# Mutating a nanobody against ribosome-binding factor A

The nanobody covered a patch of strands and adjoining loops on ribosome-binding factor A from Gammaproteobacteria. Bordered by helices, this surface offered hydrophobic methionine and leucine side chains among threonine hydroxyls and exposed backbone.

Target sequence: MPRDYPRTRRVGEQIQRELAMLVREQIKDPRLGMTTVSAVQVSRDFSHAKVYVTVLGEPEVQRQSLQVLRRAAGFLRHELGRRMLIRTVPELHFVYDESIERGSRLSDLIEQAVTEDKARHRD

Starting nanobody: EVQLVESGGGLVQPGGSLRLSCAASGRTFSNYDLAWYRQAPGKGRELVAGIWSSGSAAYADSVKGRFTISRDNAKNTLYLQMNSLRPEDTAVYYCAAQWDPSVGPGGGGGGFKTYWGQGTLVTVSS

All structures and binding outcomes here came from computation, not measurement. Residues are numbered sequentially along each chain, without an antibody numbering scheme.

Initially, binder Asp33 and Trp52 met target Met34 and Thr36, while binder Ala35, Tyr37, Gln98 and Thr114 surrounded target Leu56. Each new design was built from and compared with the best so far, called the working design.

## Threonine 28 to glycine, alanine 57 to proline

Mutating threonine 28 to glycine and alanine 57 to proline gave a large predicted gain. Neither position contacted the target consistently before or after, although binder Tyr37 now rested against target Gly57. Glycine frees the backbone and proline restricts it, so altered loop shape may have contributed. Both entered the working design.

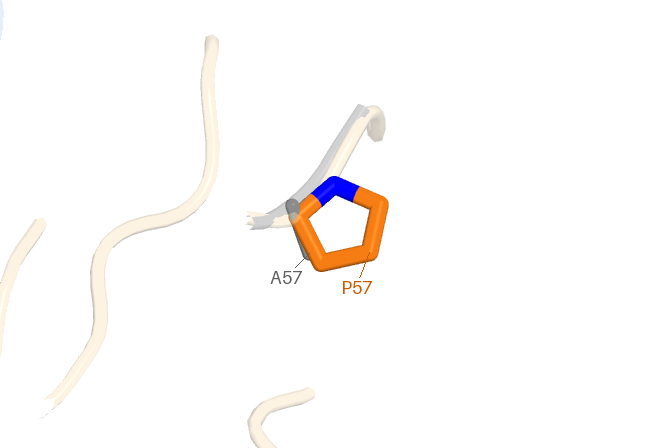
Alanine 57 to proline, with the old side chain gray and the new orange; target residues, blue in close-ups, are too distant to appear. Each close-up shows one of several predicted models, with close polar atoms joined by dashes; the description keeps to bonds found in a majority of the models.

## Glutamine 98 to tryptophan, phenylalanine 112 to glutamine

Changing glutamine 98 to tryptophan and phenylalanine 112 to glutamine was computed to be strongly unfavorable. Gln98 had hydrogen-bonded to the target's Val55 backbone and touched Leu56, while Phe112 had lain against target Thr54 and Asp97. The variant could not be placed reliably, so crowding and lost aromatic packing were only possible explanations.

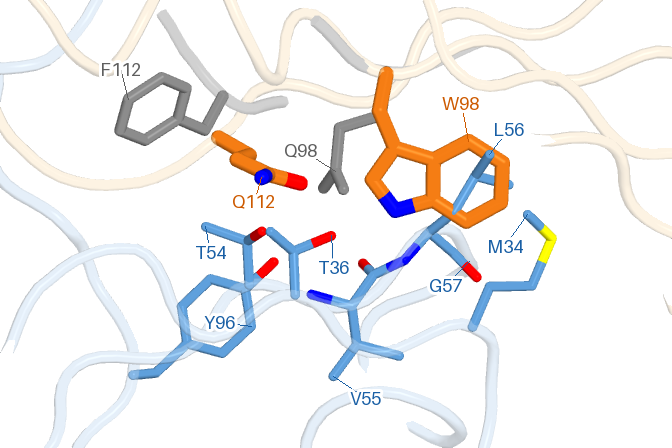
Glutamine 98 to tryptophan and phenylalanine 112 to glutamine, overlaid on the earlier pose near target Thr54, Val55 and Leu56.

## Tryptophan 52 to tyrosine, glycine 110 to asparagine

Tryptophan 52 to tyrosine, with glycine 110 to asparagine, brought a large predicted loss. Trp52 had leaned on target Arg24 and Met34, whereas Gly110 had no regular partner. A smaller ring might cover that surface less well, but no dependable complex emerged, and either mutation could have contributed.

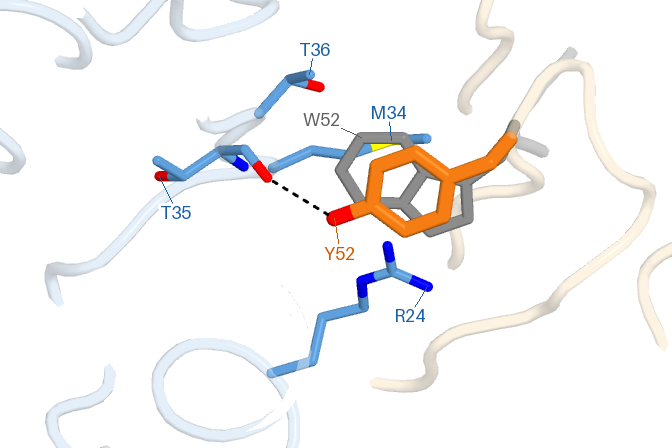
Tryptophan 52 to tyrosine beside target Arg24, Met34, Thr35 and Thr36.

## Aspartate 33 to asparagine, glycine 107 to proline

Mutating aspartate 33 to asparagine and glycine 107 to proline was computed to be favorable. In the working design, Asp33 had only grazed target Met34, Thr36 and Leu56. Asn33 settled against Met34 and hydrogen-bonded to Thr36, suggesting that a neutral amide suited this partly hydrophobic site. Position 107 formed no lasting contact, though proline might have stiffened its loop. Both mutations were kept.

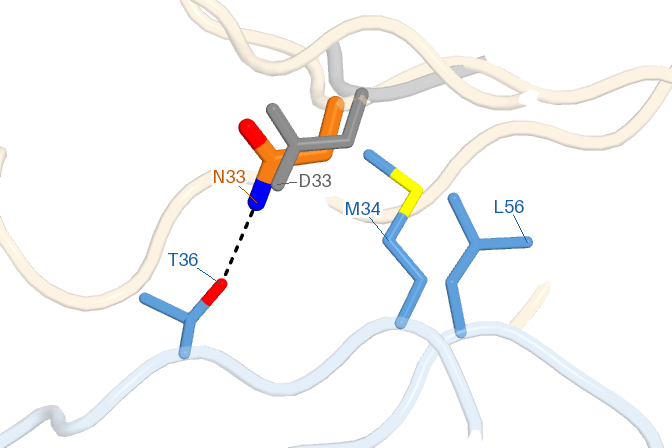
Aspartate 33 to asparagine among target Met34, Thr36 and Leu56.

## Alanine 35 to valine, tryptophan 52 to leucine

With alanine 35 to valine and tryptophan 52 to leucine came a steep predicted loss. Ala35 had abutted target Leu56. Trp52, besides its packing, had hydrogen-bonded to target Thr36 and the Thr35 backbone. Leucine's side chain cannot make such bonds, and valine needs more room than alanine, but the variant's uncertain placement left both explanations tentative.

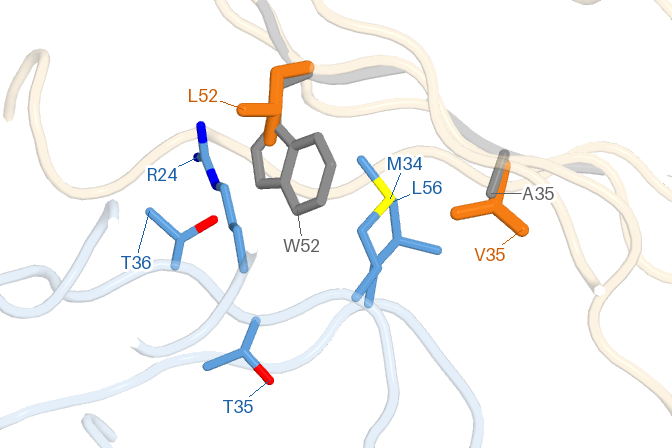
Alanine 35 to valine and tryptophan 52 to leucine on the earlier pose, near target Met34, Thr36 and Leu56.

## Tryptophan 52 to glutamate, serine 102 to aspartate

Pairing tryptophan 52 to glutamate with serine 102 to aspartate was computed to be highly unfavorable. Ser102 had merely brushed target Gln16. Glutamate could in principle pair with target Arg24, but probably could not replace the broad ring lying against Arg24 and Met34. No trustworthy arrangement was found.

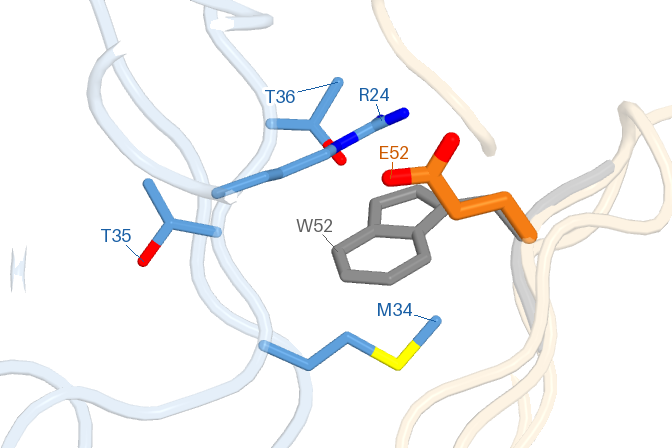
Tryptophan 52 to glutamate on the earlier pose, with target Arg24, Met34 and Thr36.

## Glutamine 98 to methionine, threonine 114 to valine

Glutamine 98 to methionine and threonine 114 to valine together produced a large predicted loss. Both original residues had touched target Leu56. Gln98 had also hydrogen-bonded to target Thr54 and the Val55 backbone, and Thr114 to the target's Gly57 backbone. The replacements kept similar sizes without the polar groups. Their contacts were unresolved, and this design could not separate their effects.

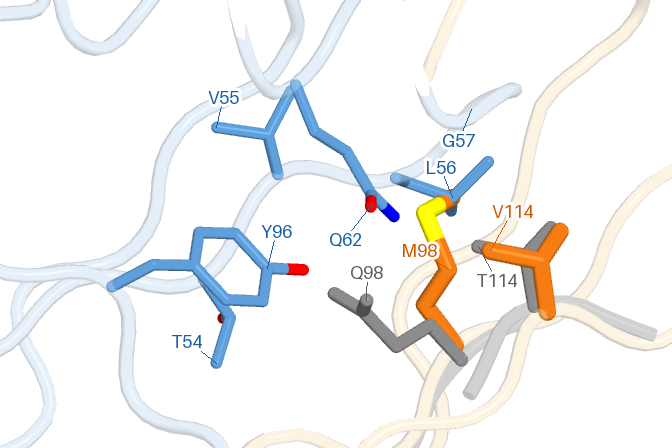
Glutamine 98 to methionine and threonine 114 to valine on the earlier pose, along target Thr54 through Gly57.

## Asparagine 33 to serine, tryptophan 52 to leucine

Changing asparagine 33 to serine and tryptophan 52 to leucine was computed to be very unfavorable. Both original side chains had engaged target Met34 and Thr36. Shrinking them may have left that patch poorly covered, although the modelled complex was too uncertain to show it.

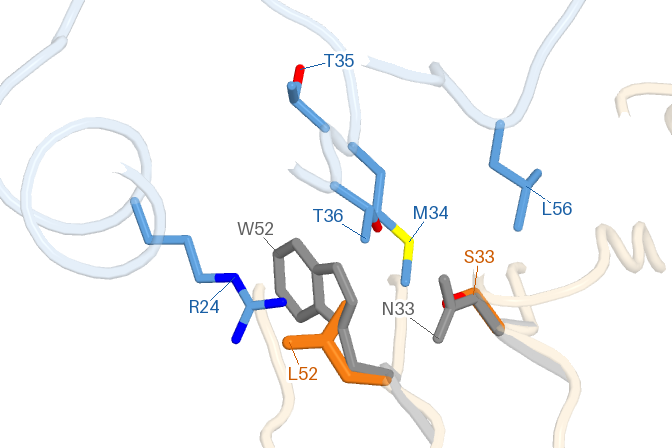
Asparagine 33 to serine and tryptophan 52 to leucine on the earlier pose, beside target Arg24, Met34 and Thr36.

## Glycine 109 to tryptophan, glycine 111 to methionine

Mutating glycine 109 to tryptophan and glycine 111 to methionine was computed to be roughly neutral. The glycines had skimmed the target around Ser99 and Ile100, and their much larger replacements did little more. Added bulk apparently found no pocket to fill, and the working design stayed unchanged.

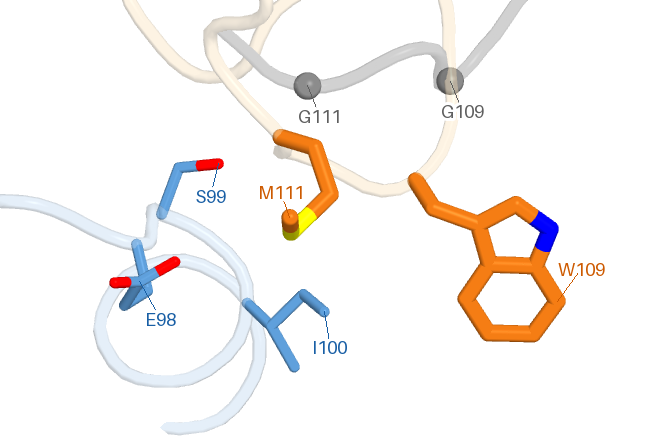
Glycine 109 to tryptophan and glycine 111 to methionine near target Glu98, Ser99 and Ile100, with the old binder overlaid on the new pose.

## Glycine 50 to alanine, phenylalanine 112 to histidine

For glycine 50 to alanine with phenylalanine 112 to histidine, the predicted loss was large. Ala50 met target Met34 more fully than glycine had. His112 gave up phenylalanine's contacts with target Thr54 and Asp97, lying instead against Glu98 and Ser99 and hydrogen-bonding to the Glu98 backbone. The polar ring may have been a poor exchange, or the new methyl group may have disturbed the fit.

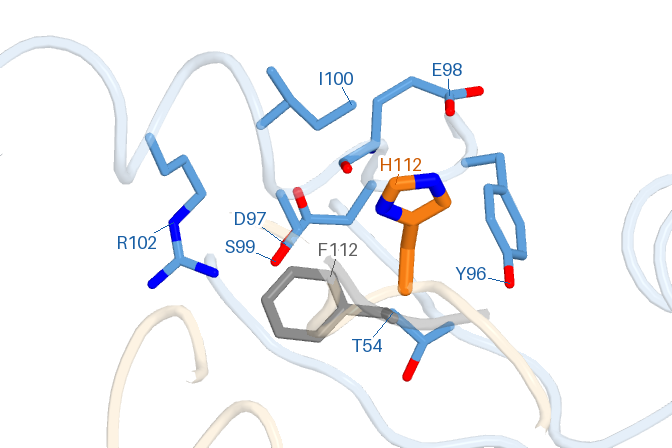
Phenylalanine 112 to histidine among target Thr54, Asp97, Glu98 and Ser99.

## Glycine 104 to aspartate, threonine 114 to valine

Glycine 104 to aspartate, combined with threonine 114 to valine, yielded a predicted gain. Val114 stayed against target Leu56 but lost threonine's packing and hydrogen bond with Gly57. Position 104 had no persistent partner in either form. Packing also lapsed between binder Asn33 and target Met34, and between binder Pro101 and target Thr36, so the contacts did not explain the gain.

Both mutations were carried forward. Valine's acceptability here suggested that methionine 98 had been the likelier problem in their earlier pairing.

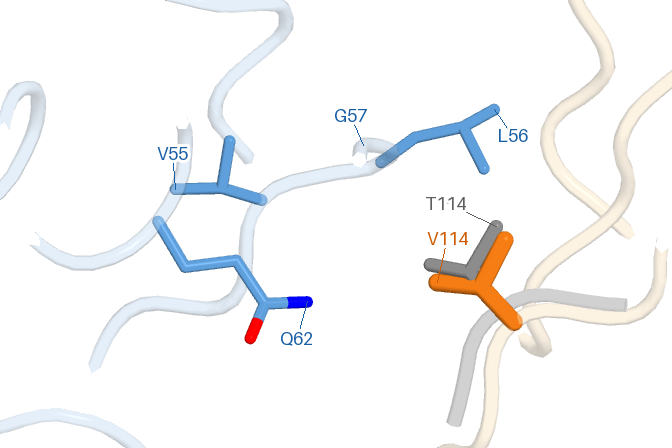
Threonine 114 to valine beside target Val55, Leu56, Gly57 and Gln62.

## Alanine 35 to serine, valine 114 to leucine

Changing alanine 35 to serine and valine 114 to leucine was computed to be sharply unfavorable. Both original residues had pressed against target Leu56. A hydroxyl or a longer branch might have disrupted this hydrophobic fit, but no credible binding geometry was available to tell.

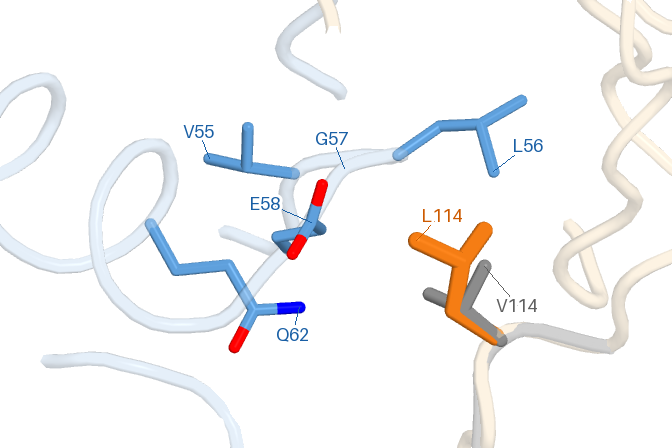
Valine 114 to leucine on the earlier pose, near target Leu56, Gly57 and Glu58.

## Glycine 28 to threonine, glycine 108 to serine

Returning glycine 28 to threonine while mutating glycine 108 to serine led to a predicted loss. Neither position engaged the target steadily in either design. Elsewhere, binder Trp52 and Gln98 lost hydrogen bonds to the backbone of target Thr35 and Leu56, respectively, while binder Pro101 gained contact with target Thr36 and Thr54. An indirect effect through loop shape was plausible.

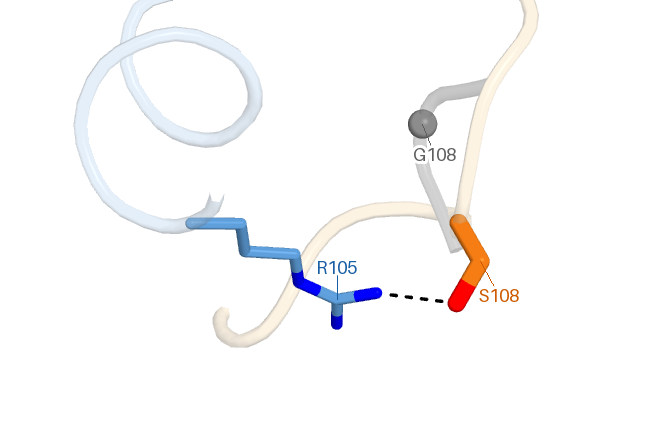
Glycine 108 to serine near target Arg105, with the old binder overlaid on the new pose.

## Tryptophan 52 to tyrosine, proline 105 to arginine

Tryptophan 52 to tyrosine, this time with proline 105 to arginine, was computed to be unfavorable. Tyr52 preserved the contacts with target Arg24, Met34 and the Thr35 backbone, but not the hydrogen bond to Thr36. Unlike proline, binder Arg105 lightly reached target Ser99 and Arg102, and binder Pro101 gained contact with target Thr36 and Thr54. Tyrosine seemed an incomplete substitute, though it was never tested alone.

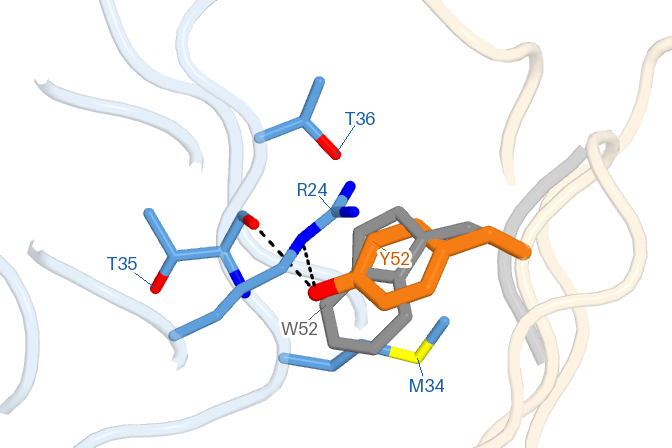
Tryptophan 52 to tyrosine with target Arg24, Met34, Thr35 and Thr36.

## Glutamine 98 to glutamate, glycine 106 to alanine

Mutating glutamine 98 to glutamate and glycine 106 to alanine caused a large predicted loss. Gln98 had hydrogen-bonded to target Tyr96 and the backbone of Val55 and Leu56. Glu98 still touched Leu56 but bonded to target Thr54 instead. Position 106 remained without a stable partner, and binder Pro101 gained contact with target Thr36. Charged glutamate lacks the amide's hydrogen-bond donor, which probably made it a poor match for the target backbone.

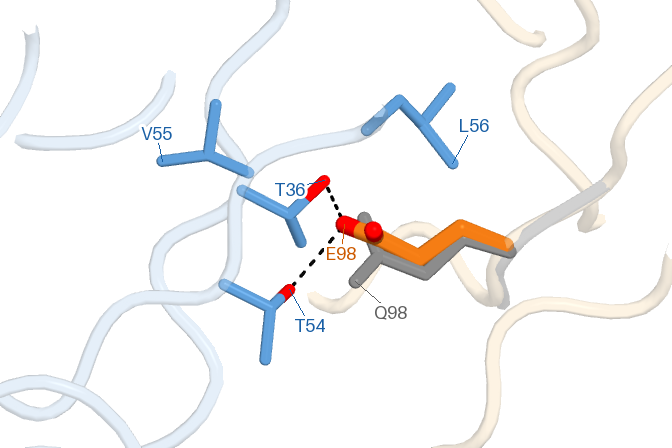
Glutamine 98 to glutamate near target Thr54, Val55 and Leu56, with the old binder overlaid on the new pose.

## The resulting design and the target's preferences

The best design carried Gly28, Asn33, Pro57, Asp104, Pro107 and Val114. It showed a large predicted gain over the start, with a confidently modelled interface.

Final nanobody: EVQLVESGGGLVQPGGSLRLSCAASGRGFSNYNLAWYRQAPGKGRELVAGIWSSGSPAYADSVKGRFTISRDNAKNTLYLQMNSLRPEDTAVYYCAAQWDPSVDPGPGGGGFKVYWGQGTLVTVSS

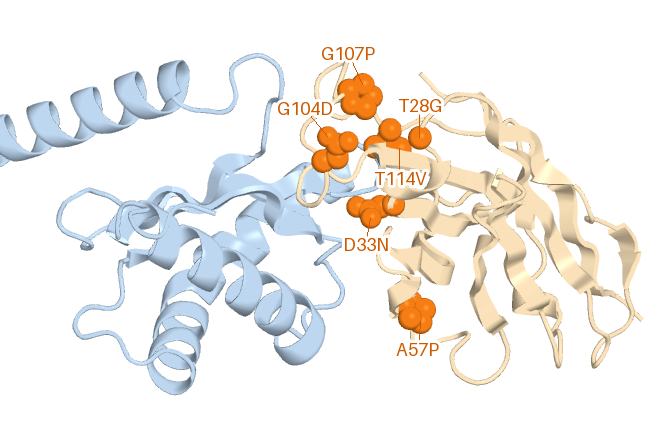
The final complex, with the target pale blue, the binder pale orange and side chains differing from the start as orange spheres.

Around target Arg24 and Met34 through Thr36, the predictions favored a broad aromatic hydrogen-bond donor, binder Trp52, alongside the neutral amide of Asn33. Around target Leu56, they favored compact hydrophobic side chains at binder positions 35 and 114, with the amide of Gln98 bonding to target backbone. Binder Phe112 supplied a nonpolar ring against target Thr54, Asp97 and Ser99. The binder's framework residues Tyr37, Arg45 and Trp116 covered target Leu56 through Glu58 but were never varied.

Because mutations came in pairs, individual preferences remained inferences. On that basis, the predictions favored keeping binder Gly28, Pro57, Asp104 and Pro107 despite their lack of regular contacts. They argued against a smaller side chain at 52, any tested replacement of the amide at 98, a polar residue at 112, and growth beyond alanine at 35 or valine at 114.